# Residue replacements in a minibinder against a 2'-5' RNA ligase

Target, the 2'-5' RNA ligase from Actinomycetes: MRTVGVSIAVPEPYFSQLREMRRAAGDPQADAVPPHVTLMPPTEVADGLIPAFTTHLHDVARDFAPFDMILRGTGTFRPTSPVVFVQLAQGVDSCEQLESAVRSGPIGRDLEFRYHPHVTIAHHVDDGALTHAFEVNKHYEAAFTVSEFHLYFQEDDGVWSPVEAFPLQG

Starting minibinder, 74 residues: MTLREIAIENLNKATAELSEGDAVTLEELEAKTMPELAASIFFLYDDLGDVSEELFEMVRDWAIENGREDLIPR

Predicted complex (target, then binder):
Amino acid sequence: MRTVGVSIAVPEPYFSQLREMRRAAGDPQADAVPPHVTLMPPTEVADGLIPAFTTHLHDVARDFAPFDMILRGTGTFRPTSPVVFVQLAQGVDSCEQLESAVRSGPIGRDLEFRYHPHVTIAHHVDDGALTHAFEVNKHYEAAFTVSEFHLYFQEDDGVWSPVEAFPLQG
Amino acid sequence: MTLREIAIENLNKATAELSEGDAVTLEELEAKTMPELAASIFFLYDDLGDVSEELFEMVRDWAIENGREDLIPR
């Protein structure tokens, strides 16, 4: 068994900007979790399924074209979940389609709750820190082309390591 | 299942999706008051478009019956 994740990495200079936001909020995961939009959350997978899953991810990437993403402003899942994030102003539909395709392979699950693409910038911090992160970053904007997504393995120390990139070729 | 138990189960599952598997634990949810659980369910329904109409109505009815209409969205 190993824990995998699938996500869209945010490119520079936005990568460094978003990581700094998370670090400034005091989030203990700022250095372990790179800024990203999740396509598959941490999922335990039998080692024997990794080759089939990787093949599926290549099939997904073959079928989807690169697309534009705009990050703009902050949001929060409070009171439900103690998270502050940067919102997607553009690219939501593409992320929804990619997410659906990724979870439709050998490591598949039906969603009971809706998928909400976002870039987390504060978690595991107190309410005051969440509010501060929300307010100080509320005018942030980033725009870039998404041309690939990544498979990550979680190490024993909680650090997420990139394993393979999957270029969008649709 | 009681309304409280249904709310806790839904919140545990929903927050796993929102927090990248780092759900609000059952232990944490069990420690919350019913008004806190209701506020969380109302947020899922109104802001995120989640939870069934049935669950929303059950929690809304609870809020009315218990004098907590202040928690109901809108």

## The site

The target offered mostly loops, with a few strand residues. The binder's first helix lay against target Phe113, Phe77, Thr80 and Ser81, and its third helix covered target Phe77 through Thr80. From the binder's loops, Glu20 hydrogen-bonded to target His36 and Thr38, Asp22 to target His124, and Asp50 to target His116 and the Arg114 backbone.

All structures and outcomes here came from computational prediction and scoring of the interface, not from measurement. Each mutant was made from, and compared with, the best design so far, called the parent sequence.

## S40G/D50S

S40G/D50S was strongly disfavored by the calculation. In the parent, binder Ser40 hydrogen-bonded to the target's Pro79 backbone, while binder Asp50 engaged target Arg114 and His116. Glycine has no hydroxyl, and serine lacks aspartate's charge and reach. Either loss could have mattered, but the mutant could not be placed reliably on the target.

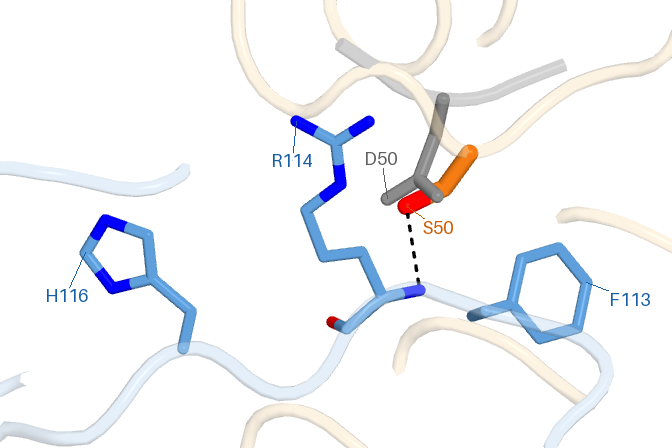
D50S beside target Phe113, Arg114 and His116, with the old side chain gray, the new one orange and target residues blue. Here and below, any dashes link polar atoms that lie close in one sampled model; the discussion ignores those that don't recur across predictions.

## L18Y/D50N

L18Y/D50N scored far below the parent sequence. Binder Leu18 had rested against target Phe77 and Ser81, where tyrosine may have been too bulky. Asparagine kept the shape of binder Asp50 but removed its charge and turned a hydrogen-bond acceptor into a donor. With no trustworthy model of the complex, both explanations remained inferences.

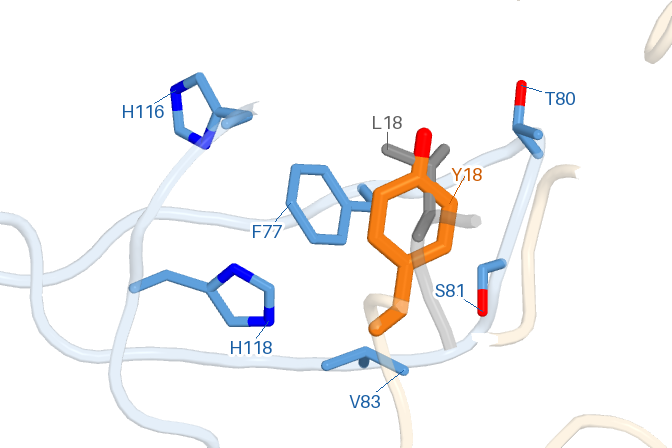
L18Y among target Phe77, Ser81, His116 and His118.

## L18V/A39P/L48M

The L18V/A39P/L48M mutant was predicted to bind much more weakly, and its placement was uncertain. Binder Leu18 and Leu48 had both touched target Phe77, which a shorter valine or more flexible methionine might cover less well. Binder Ala39 had only grazed target Pro79, but proline there could have distorted the third helix.

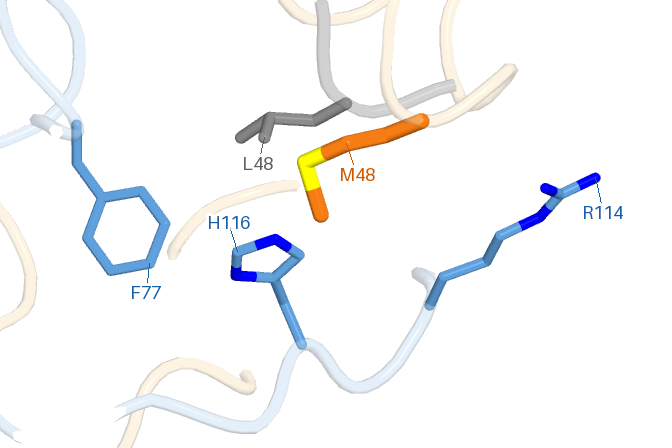
L48M near target Phe77, Arg114 and His116.

## E20D/S40E/L48D

With E20D/S40E/L48D, the modelled interaction became far weaker, and no dependable binding arrangement emerged. The replacements shortened the acid facing target His36 and Thr38, put a larger one beside target Pro79 and Thr80, and charged a position that had covered target Phe77. Burying carboxylates is generally costly, although no single replacement could be blamed.

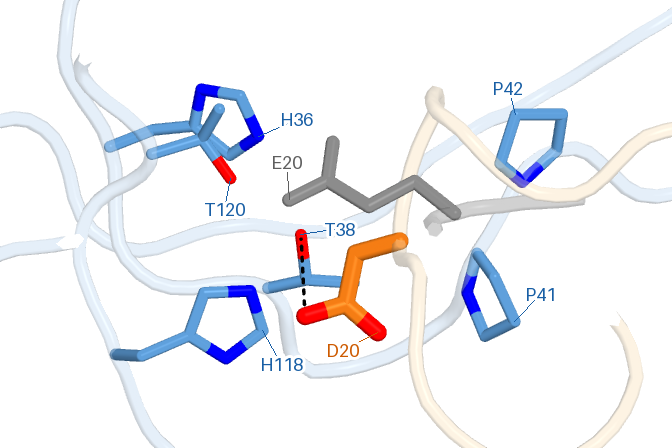
E20D with target His36, Thr38, Pro42 and His118.

## A7L/N10H

A7L/N10H was predicted to improve binding and became the parent sequence. Binder Asn10 had only brushed target Phe113, whereas His10 packed against it, plausibly because a ring offers more surface to an aromatic neighbor. Binder position 7 made no lasting target contact before or after. Leucine might have acted within the binder, so the credit could not be divided.

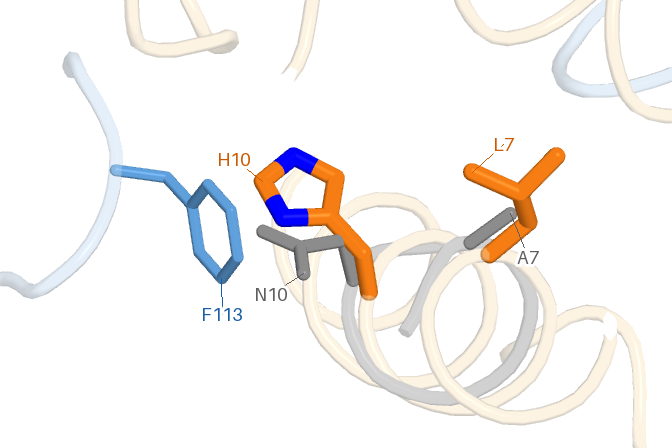
N10H and A7L shown with target Phe113.

## F43H/L44Y

The calculation heavily disfavored F43H/L44Y. Binder His43 still touched target Phe77 and Pro79 and added hydrogen bonds to Thr80 and the Arg78 backbone, while binder Tyr44 stayed on target Thr80. However, binder Lys13 lost its salt bridge to target Glu112, and binder Ser40 its packing on Thr80. The new hydrogen bonds may not have repaid the cost of burying a more polar ring.

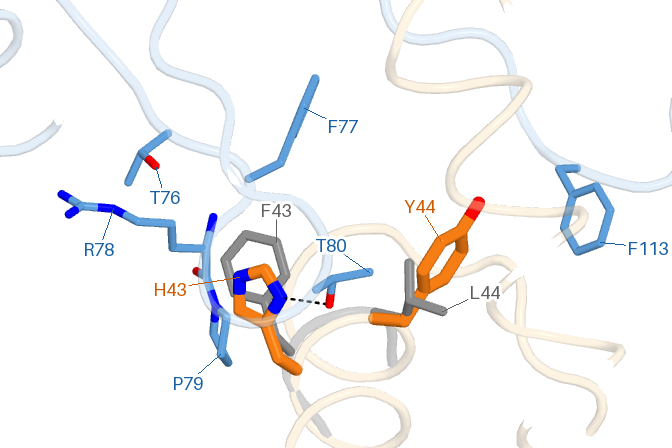
F43H and L44Y beside target Phe77, Arg78, Pro79 and Thr80.

## K13Q/E17R

K13Q/E17R scored below the parent. Binder Gln13 remained on target Phe113 but lost the salt bridge to Glu112. Binder Glu17 had no stable contact in this parent; Arg17 paired with target Glu99, hydrogen-bonded to the Phe113 backbone and packed along that loop, but approached the like-charged target Arg103. Binder Glu20 traded its bond to target Thr38 for a salt bridge with Arg22, and binder Leu18 left target His116. Repulsion and lost contacts may have outweighed the gains.

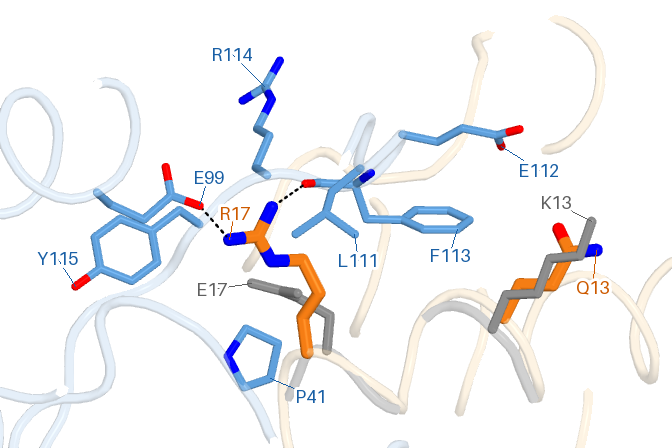
E17R and K13Q with target Glu99, Leu111, Glu112 and Phe113.

## H10L/D50L

H10L/D50L was predicted to impair binding severely. Binder Leu10 kept the contact with target Phe113. Binder Leu50 touched only target Arg114, its side chain unable to make aspartate's hydrogen bonds. Binder Leu18 and Leu48 also came off target His116, and binder Glu20 stopped packing on target His36, suggesting that Asp50 helped seat the wider interface.

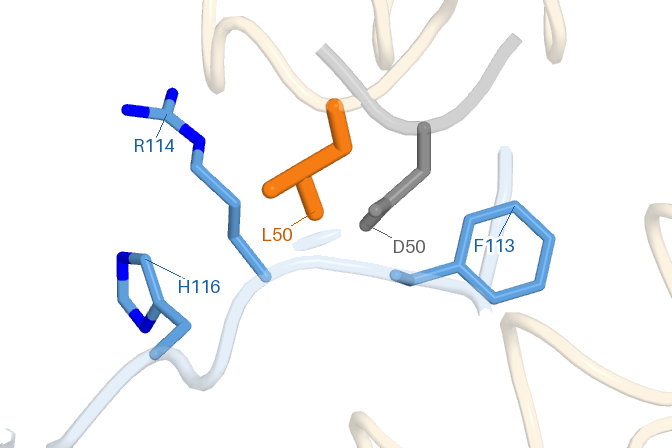
D50L next to target Phe113, Arg114 and His116.

## A14L/L18V/D50L

A14L/L18V/D50L fell far below the parent in the calculation and yielded no credible complex. Leucine again removed the polar group at binder position 50, and valine shortened the side chain that had reached target Phe77 and His116. Binder Ala14 had sat against target Phe113, perhaps leaving little room for leucine.

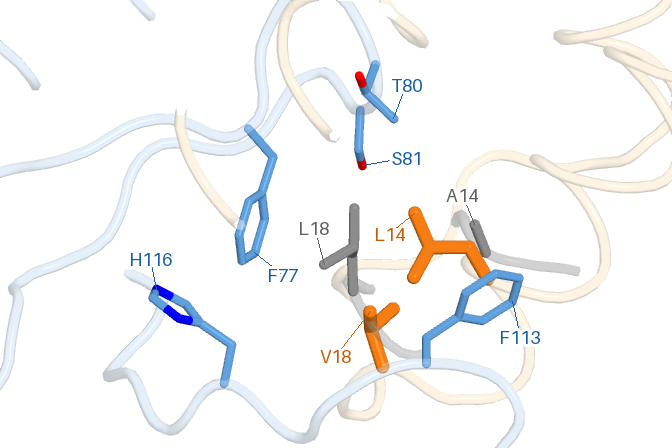
L18V and A14L near target Phe77, Phe113 and His116.

## L18T/E20M

The modelled interaction weakened greatly with L18T/E20M. Binder Thr18 gave up leucine's packing on target Phe77 and His116. Binder Met20 touched target His36, Pro42 and Trp160, but a backbone bond to Thr38 replaced the acid's hydrogen bonds. The surrounding segment seemed to shift: binder Thr15 and Ser19 lost target Ser81, while binder Gly21 and Asp22 gained backbone bonds that apparently did not compensate.

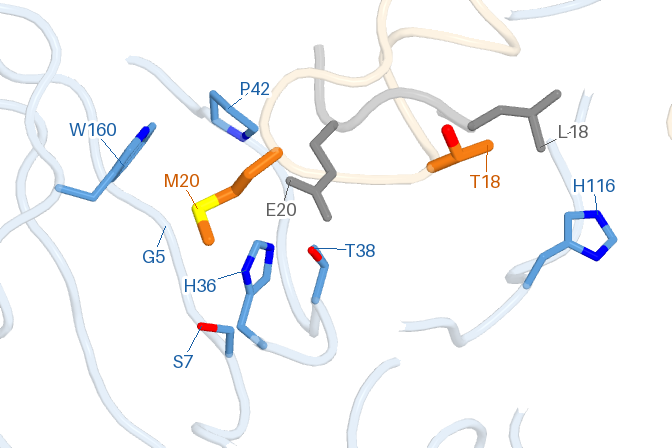
E20M and L18T with target His36, Thr38, Pro42, His116 and Trp160.

## H10I/E17I/G21L

Much weaker binding was predicted for H10I/E17I/G21L. Every new side chain found a partner: binder Ile10 stayed on target Phe113, Ile17 gained target Leu111 and Phe113, and Leu21 met target Pro42. Yet binder Thr15 lost target Ser81, and binder Asp22 lost its bond to target His124. Possibly the binder loop needed glycine's backbone freedom.

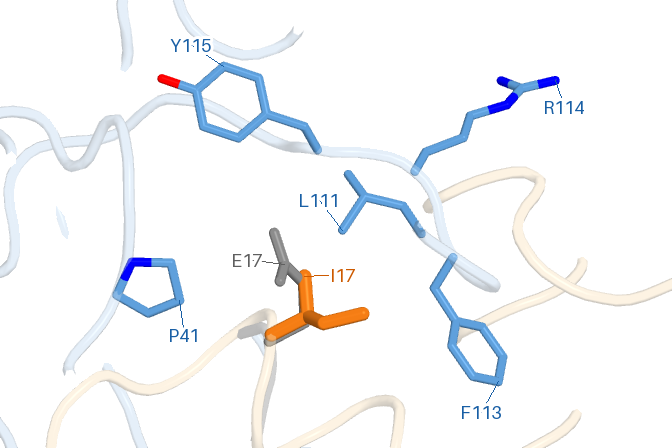
E17I beside target Leu111, Phe113 and Tyr115.

## L26K/P35E

L26K/P35E was favored by the calculation and was carried forward alongside A7L/N10H. Neither binder position held a steady target contact before or after, and binder Lys13 lost its salt bridge to target Glu112, so the contacts did not explain the gain. Removing a helical proline or a possibly exposed leucine might have helped the binder's own fold.

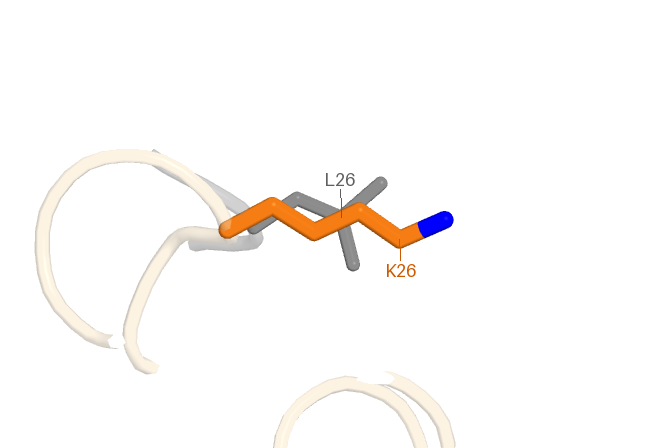
L26K, with no target residue near enough to be drawn.

## H10Y/F43I

H10Y/F43I scored far below the parent sequence. Binder Tyr10 preserved the contact with target Phe113, but binder Ile43 reached only target Pro79, where phenylalanine had also covered Phe77 and Arg78. Binder Ser40 lost its bond to the target's Pro79 backbone, although binder Leu48 gained a backbone bond to target His116. Losing the broad ring at position 43 seemed the likelier cause.

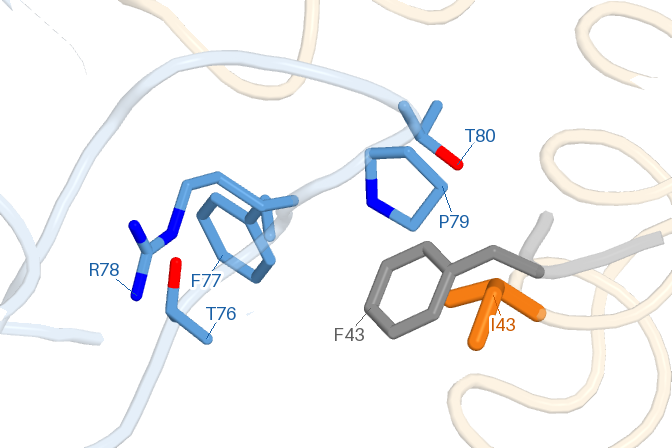
F43I with target Phe77, Arg78 and Pro79.

## E20D/D22E/S40G

The E20D/D22E/S40G mutant was predicted to bind more tightly and became the parent. Binder Asp20 kept the hydrogen bonds to target His36 and Thr38, exchanging packing on His36 for Pro42. The longer binder Glu22 retained target His124 and reached Gln29, while leaving His123. Binder Gly40 kept only its backbone bond to target Thr80.

E20D and S40G had each appeared in a strongly disfavored mutant, a reminder that a combination's outcome need not apply to each member.

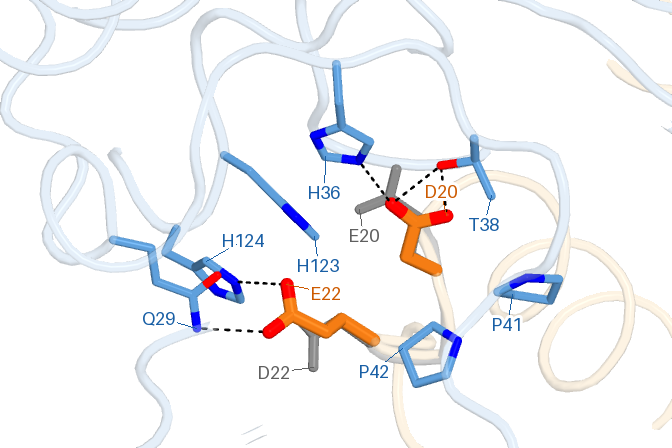
E20D and D22E among target Gln29, His36, Thr38, Pro42 and His124.

## A14N/E22L

A14N/E22L made the modelled interaction far weaker and left the binder's position unresolved. Leucine's side chain could not replace the hydrogen bonds from binder Glu22 to target Gln29 and His124. Asparagine added bulk and polarity where binder Ala14 had met target Phe113. Either change could have been responsible.

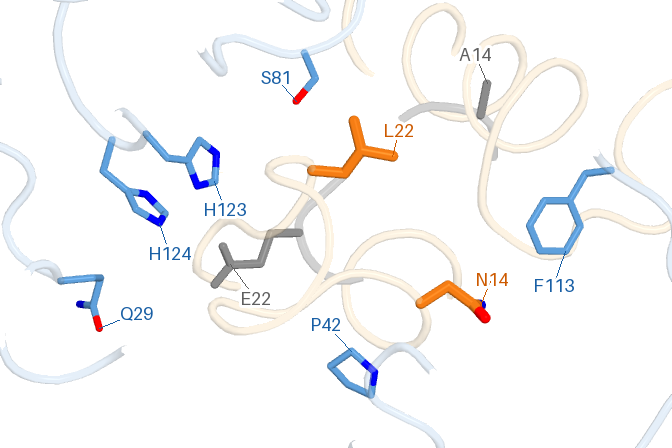
E22L and A14N with target Gln29, Phe113 and His124.

## D20R/L48Q/D50F

D20R/L48Q/D50F was sharply disfavored by the calculation, which produced no reliable bound structure. Arginine reversed the charge facing target His36 and Thr38, glutamine brought polarity to target Phe77, and phenylalanine removed the acceptors facing target Arg114 and His116. Each was a plausible mismatch.

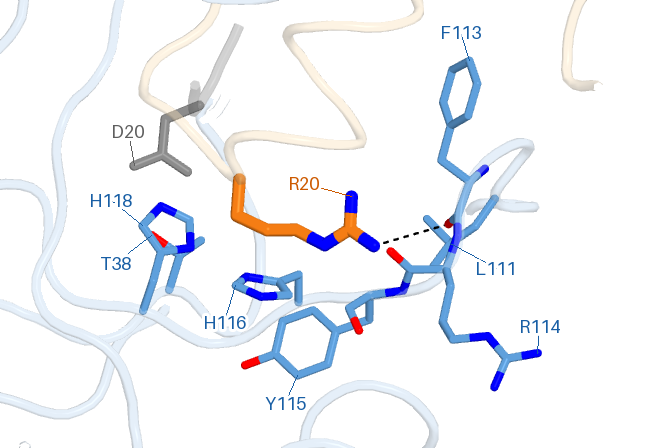
D20R shown with target Thr38, Phe113, His116 and His118.

## The resulting design

The best design carried A7L/N10H/E20D/D22E/L26K/P35E/S40G. It scored far above the start, and its interface was predicted with confidence.

Final sequence: MTLREILIEHLNKATAELSDGEAVTKEELEAKTMEELAAGIFFLYDDLGDVSEELFEMVRDWAIENGREDLIPR

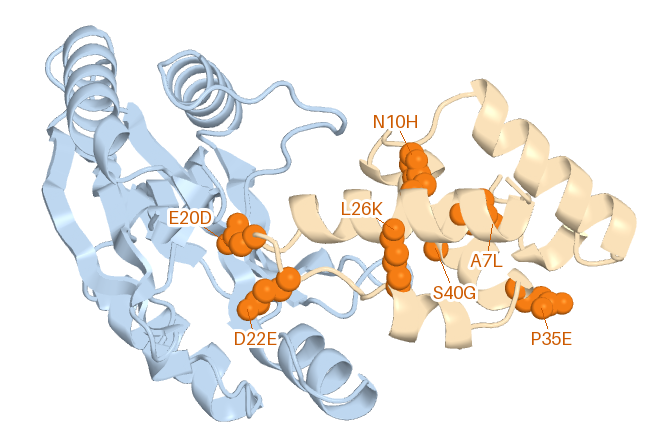
The whole final complex, with the target pale blue, the binder pale orange and side chains that differ from the start as orange spheres.

## What this target wants from a binder

The predictions favored a nonpolar center flanked by hydrogen-bonding acids, although replacements always came in groups, so each positional preference was an inference.

In the center, they favored binder Leu18 and Leu48 against target Phe77 and His116, and the broad nonpolar ring of binder Phe43 across target Phe77 to Pro79. Around target Phe113, the preferred design placed a small alanine at binder position 14 and histidine at 10. Serine or glycine suited binder position 40, whose backbone bonded to target Thr80.

In the binder loops, the predictions favored Asp20 facing target His36 and Thr38, Glu22 reaching target Gln29 and His124, and Asp50 engaging target His116 and the Arg114 backbone.

They disfavored every mutant that left position 20, 22 or 50 without an acid, enlarged Ala14, or replaced Leu18, Phe43 or Leu48. Extra contacts alone did not ensure tighter predicted binding, particularly when existing packing and hydrogen bonds were lost in exchange.